Substitutions in a minibinder against Cytolysin Src-1-like

The target is Cytolysin Src-1-like, from Stegastes partitus.

Target sequence: MGSAESRECVVKITNKSKYTLSRPRVYVYHGYYDAALPPTLSRGDSGQALFKKTAHRATGAVGVFTYELDADCADKDVRKVAVMFSVPFDFNFYENWFAVGVFDKLRNCDHHLYEEMYYYTQSRFVRGSANGERLTHSDDDVNISATMTDTYQPTLVVELS

Starting binder sequence: NKEIIAKLLKAHHKMKDALYERYVEAKEDDDDDDEDAKKEIRELERALQFITRIIRKLQKAQQ

Modelled complex:
């Protein structure tokens, strides 16, 4: 399928929570955003996105995206979910990493969010290498979990419940 | 001690990223005739391997 030089991250996201996911935001540190996240994901919906390496660079596919949580009746939720992914170019020194968490919705989806989720351990998110184990983070009535395959072109499977 | 481990992890991760940038630059400048450049690449590889092992140990200690 893919070559040893290609890098990409296929994101599959399923919303089993009572919230509608809306207003996606994407920050790409390395690579580019090839196939877009759905603008909304209602309860029960699934969607996909694709992030790819920039050709001829010694960098991979790295970024973070967020969705705001919208409630049906109150519209007073102040949270967003965030997903960070890092598919490196050089697997001699780096490995696939990912993180999932819940932040205040005023938190920008930018380089600072990526750095926080990539470099730090905090209570707002969980991070780890792609070793087959599921990462799960809970914030009150929302659970966000994910797995990531350990390949050059991983699939990052995200579920809200 | 967990706060200290977290600070050490951040510092080592950033140091590793800086070493990797230097390593990529050294490989792009490599010339078959330049023994000093090849020596620098080997030294950078050893440093990257070493810091990666330290990071793994710090990550385990953070659990």
């Amino acid at each position: 399928m893919g070559s040893a030089e290609s890098r990409e991250c296929v994101v599959k996201i399923t919303n089993k929570s009572k919230y509608t996911l809306s207003r996606p935001r994407v920050y790409v540190y390395h690579g580019y955003y090839d196939a877009a996240l759905p603008p909304t994901l209602s309860r029960g919906d699934s969607g996909q996105a694709l992030f790819k390496k920039t050709a001829h660079r010694a960098t991979g596919a790295v970024g973070v995206f967020t969705y705001e949580l919208d409630a049906d009746c109150a519209d007073k939720d102040v949270r967003k979910v965030a997903v960070m992914f890092s598919v490196p170019f050089d697997f001699n020194f780096y490995e696939n990493w990912f993180a999932v968490g819940v932040f205040d919705k005023l938190r920008n989806c930018d380089h600072h969010l990526y750095e926080e989720m990539y470099y730090y351990t905090q209570s707002r998110f969980v991070r780890g290498s792609a070793n087959g184990e599921r990462l799960t983070h809970s914030d009150d009535d929302v659970n966000i979990s994910a797995t990531m395959t350990d390949t050059y072109q991983p699939t990052l499977v995200v579920e809200l419940s | 001690n967990k706060e200290i481990i977290a600070k050490l992890l951040k510092a080592h991760h950033k140091m590793k990223d800086a070493l990797y940038e230097r390593y990529v630059e050294a490989k792009e400048d490599d010339d078959d005739d330049d023994e000093d450049a090849k020596k620098e690449i080997r030294e950078l590889e050893r440093a990257l391997q070493f810091i990666t092992r330290i990071i793994r140990k710090l990550q385990k200690a953070q659990q």

All structures and binding effects described here come from computation rather than measurement.

What's the predicted binding outcome of aspartate in place of the binder's His13 and glutamate in place of its Tyr23? A reduction. His13 normally rests against the target's Tyr119, and Tyr23 against its Phe93, but the variant has no reliable bound model. Acids may be poor partners for these rings, though this step cannot separate their effects.

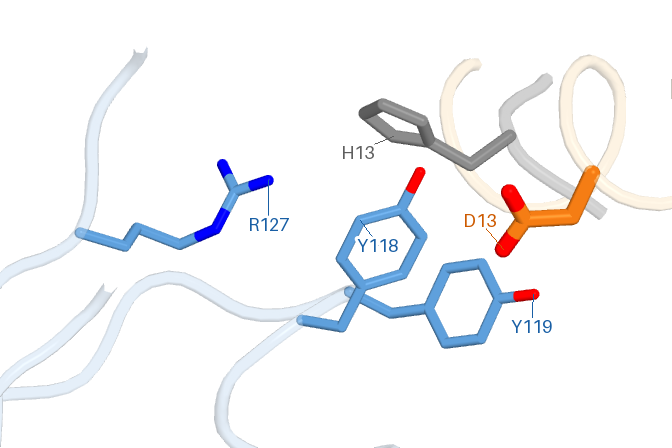
Aspartate in place of His13 near Tyr118, Tyr119 and Arg127, with the old side chain gray, the new one orange and target residues blue. Here and below, any dashes link polar atoms that lie close in one sampled model; the text goes by what most predictions agree on, which may be fewer bonds.

Is serine in place of Thr52, in the binder's second helix, predicted to harm or help the complex? Neither; it is roughly neutral. Both side chains only graze the target's Phe93, so threonine's extra methyl group seems to matter little here. The starting design remains the parent sequence.

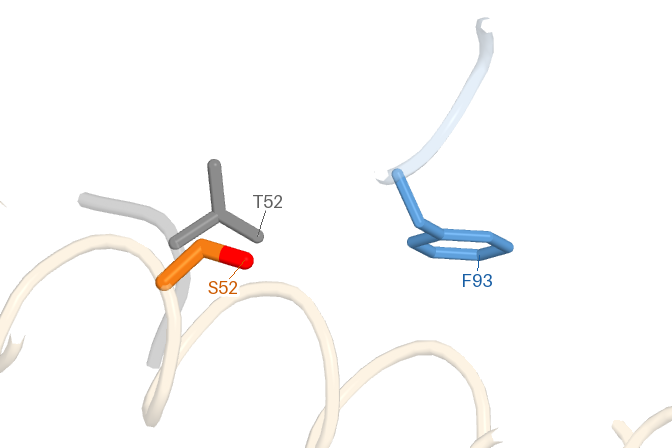
Serine in place of Thr52, with the target's Phe93.

What sums up the modelled binding consequence of alanine in place of Tyr20, in the binder's first helix? Reduced binding. The tyrosine lies against Asp90, Phe93 and Tyr94 in a target loop, and without it no convincing complex emerges. Alanine is probably too small to cover that surface.

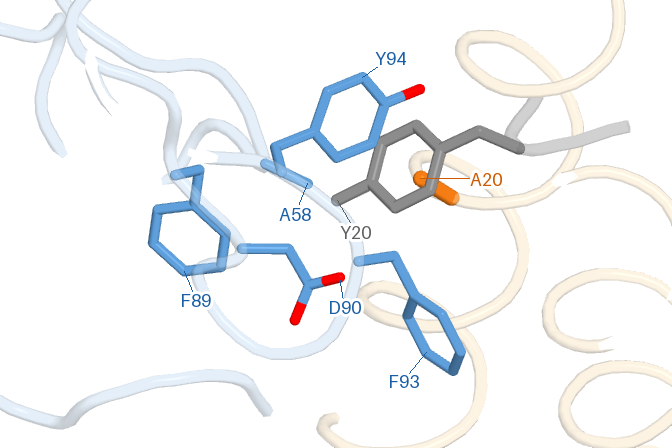
Alanine in place of Tyr20, with the target's Ala58, Phe89, Asp90, Phe93 and Tyr94.

What's the computed binding outcome of glutamine in place of the binder's Val24? No meaningful shift. Valine sits against the target's Ala58, which glutamine only brushes, while the binder's Tyr20 gains a hydrogen bond to the target's Asp90. The loss may be minor or offset, and valine stays.

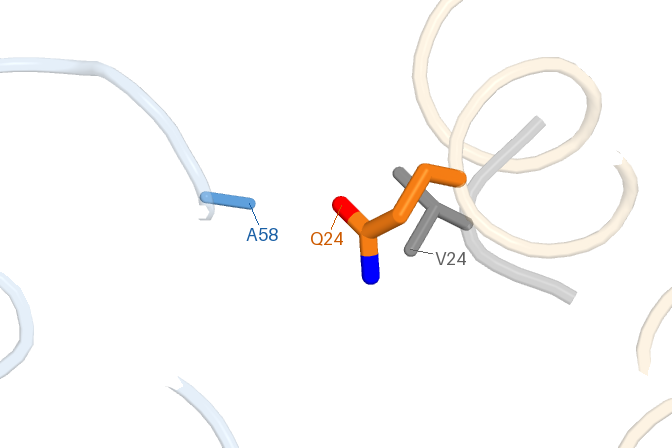
Glutamine in place of Val24, with the target's Ala58.

Is phenylalanine in place of Leu48, in the binder's second helix, expected to harm or help the complex? It harms it. Leucine nestles against the target's Phe93, whereas the variant's placement is uncertain. A larger, rigid ring may not fit the same space.

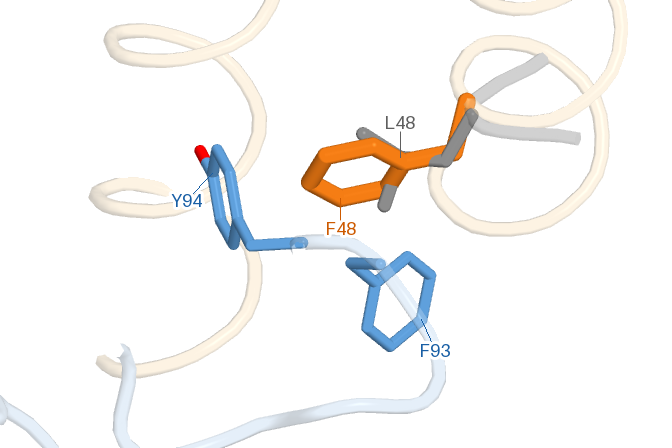
Phenylalanine in place of Leu48, with the target's Phe93 and Tyr94.

How is binding predicted to respond to serine in place of Gln62, near the binder's C-terminus? It is essentially unaltered. Glutamine's hydrogen bond to the target's Thr121 disappears, and the shorter serine finds no lasting partner. Possibly in compensation, the binder's Lys10 meets the target's Tyr119 and its Tyr20 hydrogen-bonds to the target's Asp90. Glutamine is retained.

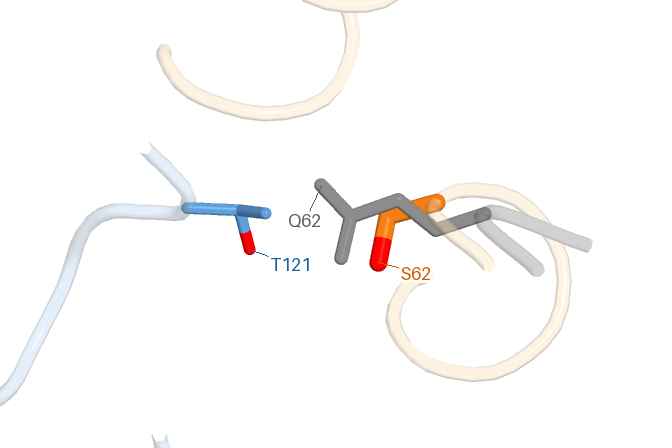
Serine in place of Gln62, with the target's Thr121.

What's the modelled binding outcome of leucine in place of the binder's Tyr23? No meaningful shift. Leucine leans on the target's Phe93 as tyrosine does, suggesting that a nonpolar side chain suffices and a ring is optional. The parent sequence keeps tyrosine.

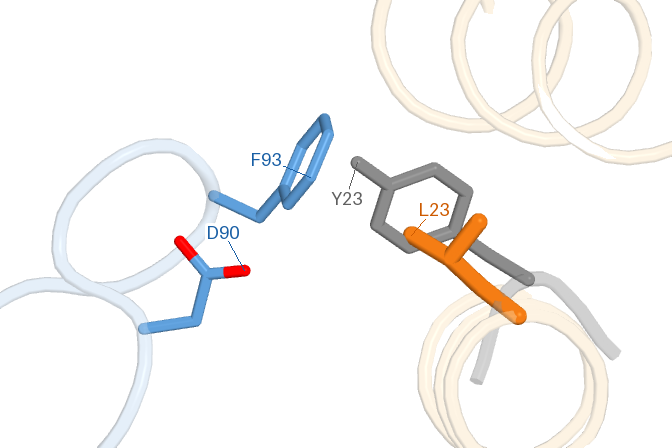
Leucine in place of Tyr23, with the target's Asp90 and Phe93.

Is glutamate in place of Lys16, in the binder's first helix, predicted to be harmful or helpful? Harmful. Lysine lies along the target's Phe93 and Tyr94 and hydrogen-bonds to the Phe93 backbone; with glutamate, no dependable arrangement is found. A carboxylate cannot donate that bond and probably suits the aromatic surroundings less well than lysine's hydrocarbon stem.

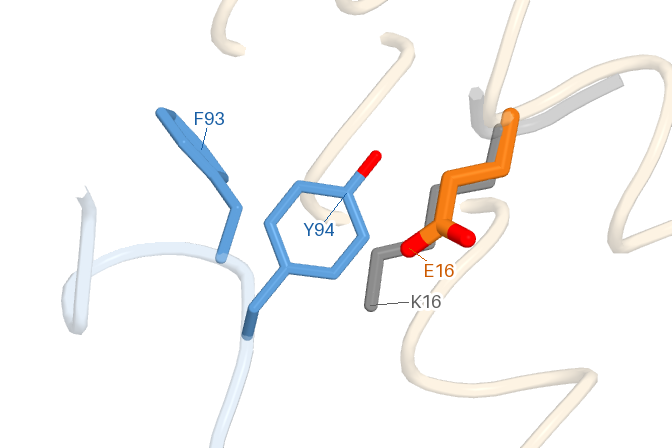
Glutamate in place of Lys16, with the target's Phe93 and Tyr94.

What is the expected binding consequence of tyrosine in place of the binder's Asp17? Reduced binding. Aspartate hydrogen-bonds to the target's Tyr94 and Tyr119, and the variant cannot be placed with confidence. A compact carboxylate accepts bonds from tyrosine hydroxyls well, in a geometry that a bulky ring is unlikely to reproduce.

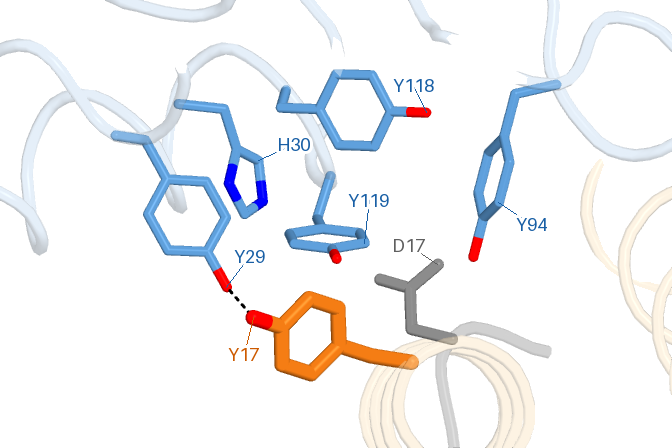
Tyrosine in place of Asp17, with the target's Tyr29, His30, Tyr94, Tyr118 and Tyr119.

What's the predicted binding outcome of asparagine in place of Gln49 and arginine in place of Gln59, both in the binder's second helix? An improvement, and the pair enters the parent sequence. Position 49 skims the target's Phe93 either way. Gln59 hardly reaches the target's Trp97 and Arg127, whereas arginine lies against Trp97 and forms a salt bridge with the target's Glu95, despite the like charge of Arg127 nearby.

Elsewhere, the binder's Lys10 gains a salt bridge with the target's Glu115 and contact with its Tyr119, and the binder's Gln62 hydrogen-bonds to Arg127. The two substitutions arrive together, so neither can be credited alone.

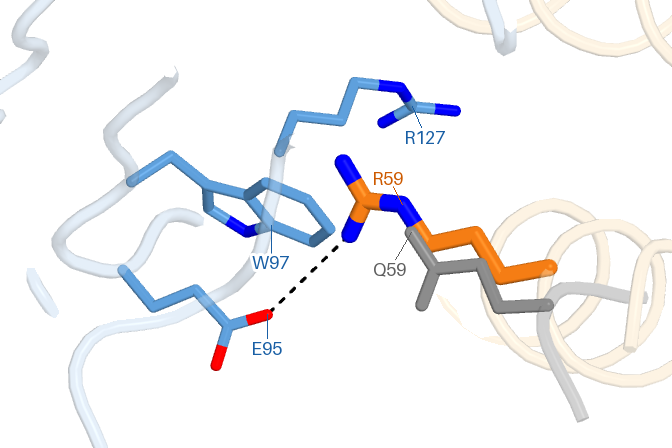
Arginine in place of Gln59, with the target's Glu95, Trp97 and Arg127.

Are isoleucine in place of the binder's Asp17 and tyrosine in place of its Leu48 computed to be harmful or helpful? Very harmful. No trustworthy complex remains. Isoleucine cannot make aspartate's hydrogen bonds to the target's Tyr94 and Tyr119, and tyrosine again puts a ring where leucine meets the target's Phe93. Either or both could be responsible.

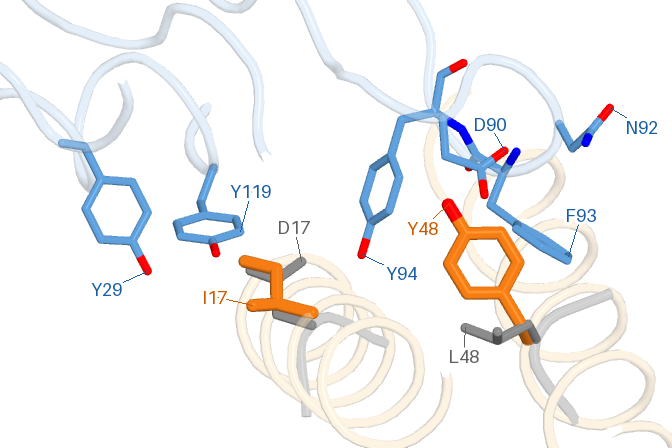
Isoleucine in place of Asp17 and tyrosine in place of Leu48, with target residues including Phe93, Tyr94 and Tyr119.

What sums up the modelled consequence of isoleucine in place of the binder's Lys16 and valine in place of its Asp17? Greatly reduced binding, with no clear bound arrangement. Neither side chain can replace the original hydrogen bonds to the target's Phe93 backbone, Tyr94 and Tyr119. Every variant lacking Asp17 has fared badly, so this step says little about position 16 alone.

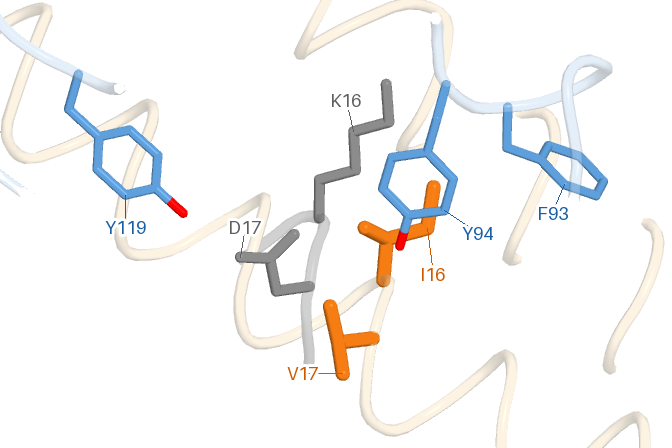
Isoleucine in place of Lys16 and valine in place of Asp17, with the target's Phe93, Tyr94 and Tyr119.

What's the expected binding outcome of leucine in place of the binder's Lys16? A large improvement, carried into the parent sequence. Leucine rests on the target's Tyr94, giving up lysine's contacts with Phe93. The binder's Leu9 now meets the target's Tyr119 and its His13 meets Tyr94, although its Tyr23 leaves Phe93 and its Gln62 loses the bond to the target's Thr121. Taken with the glutamate result, this suggests that the aromatic patch prefers an uncharged, helix-friendly side chain.

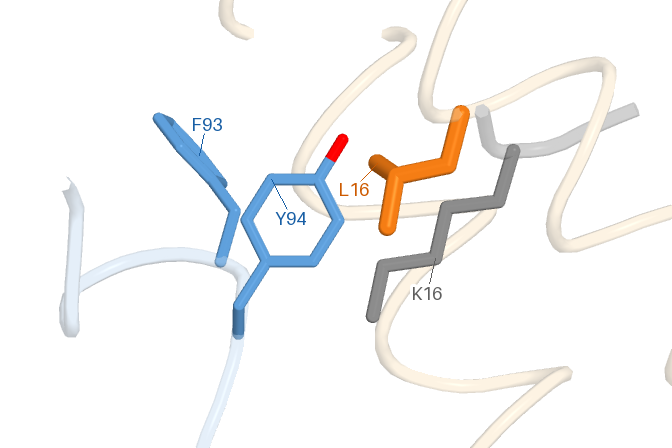
Leucine in place of Lys16, with the target's Phe93 and Tyr94.

Are histidine in place of the binder's Lys14 and glutamine in place of its Asn49 predicted to harm or help? They harm the complex. In the parent sequence, Lys14 forms a salt bridge with the target's Glu115, which the shorter, mostly neutral histidine scarcely reaches. Position 49 still only grazes the target's Phe93, and the binder's Arg59 loses its bridge to the target's Glu95. Weaker charge pairing is a plausible cause, but neither substitution is tested alone.

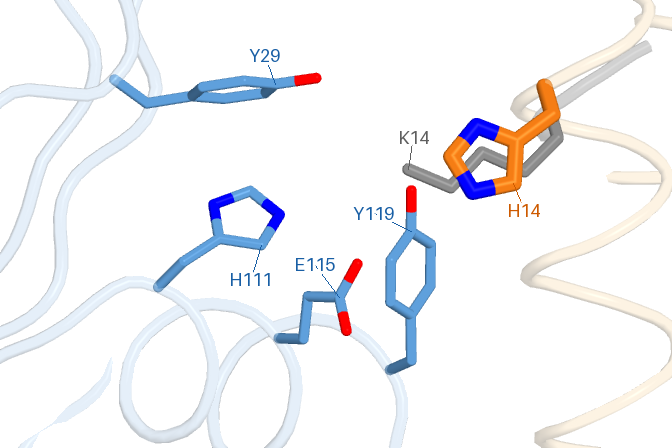
Histidine in place of Lys14, with the target's Tyr29, His111, Glu115 and Tyr119.

How is binding computed to respond to glutamate in place of the binder's Lys10? It is greatly reduced. Lysine pairs with the target's Glu115 and lies against its Tyr119. With glutamate the binder shifts, plausibly through repulsion from Glu115, and the new side chain meets the target's Tyr120 and hydrogen-bonds to its Thr121 backbone. The binder's Lys14 and Asp17 gain contacts with Tyr119, but its Ala6, Leu9 and His13 come away from the target's Tyr120, Tyr119 and Tyr94, respectively.

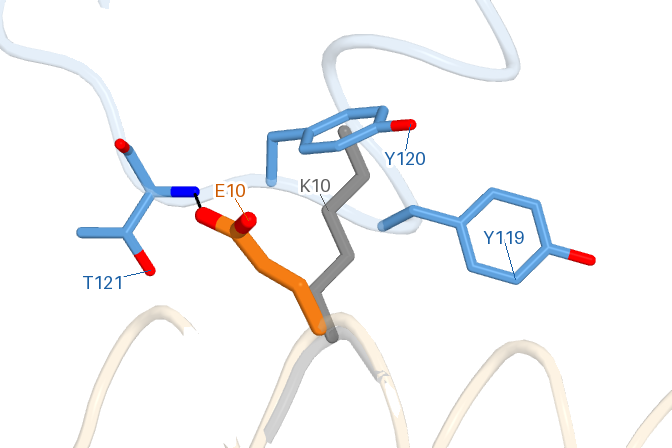
Glutamate in place of Lys10, with the target's Tyr119, Tyr120 and Thr121.

What's the predicted binding outcome of serine in place of the binder's Thr52 in the present parent sequence? An improvement, and it is kept. Both side chains now sit against the target's Phe93. The binder's Leu16 gains contact with that ring, and its Lys2 with the target's Thr121. Its Arg59 loses the bridge to the target's Glu95 and switches its hydrogen bond with the target's Tyr118 to that residue's backbone. These contacts do not clearly explain the gain, but the earlier neutral result suggests that serine's value depends on the surrounding sequence.

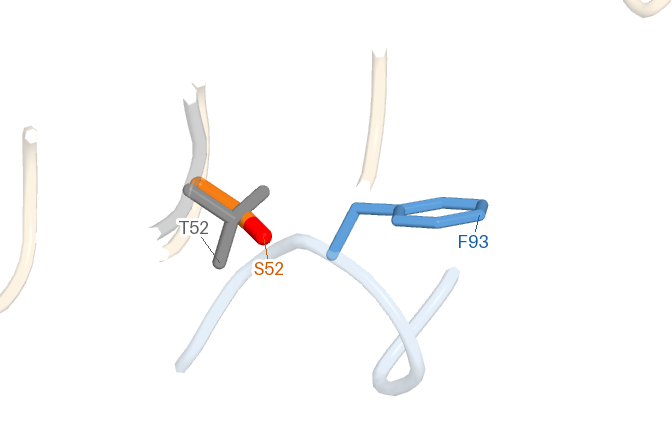
Serine in place of Thr52, with the target's Phe93.

The best design overall carries Leu16, Asn49, Ser52 and Arg59. It has a confidently modelled interface and is predicted to bind far better than the starting design.

Final binder sequence: NKEIIAKLLKAHHKMLDALYERYVEAKEDDDDDDEDAKKEIRELERALNFISRIIRKLRKAQQ

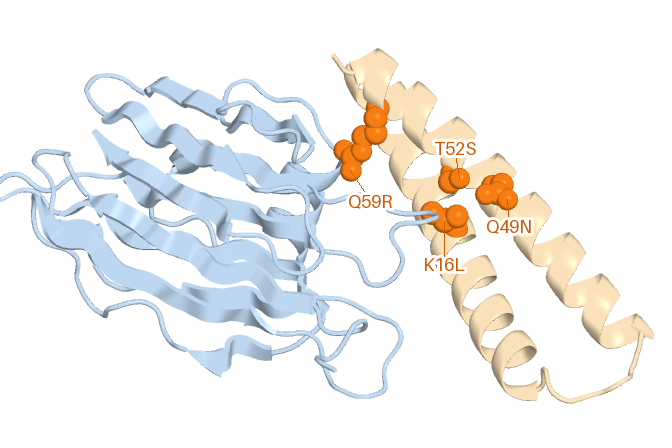
The whole final complex, with the target pale blue, the binder pale orange and side chains that differ from the start as orange spheres.

What does this target want from a binder? The predictions favor covering its Phe93 and Tyr94 with a large ring at binder position 20 and leucines at 16 and 48, with a small serine alongside at 52. They favor aspartate at 17 to hydrogen-bond to Tyr94, and lysine at 10 facing the target's Glu115. The best design also keeps Lys14, sets His13 among the target's Tyr94, Tyr118 and Tyr119, and lays Arg59 against its Trp97, though these binder positions are never changed singly.

Binder positions 23, 24 and 62 appear more tolerant, at least in the starting design. The predictions argue against glutamate at 10 or 16, bulky or hydrophobic replacements for Asp17, alanine at 20 and aromatic rings at 48.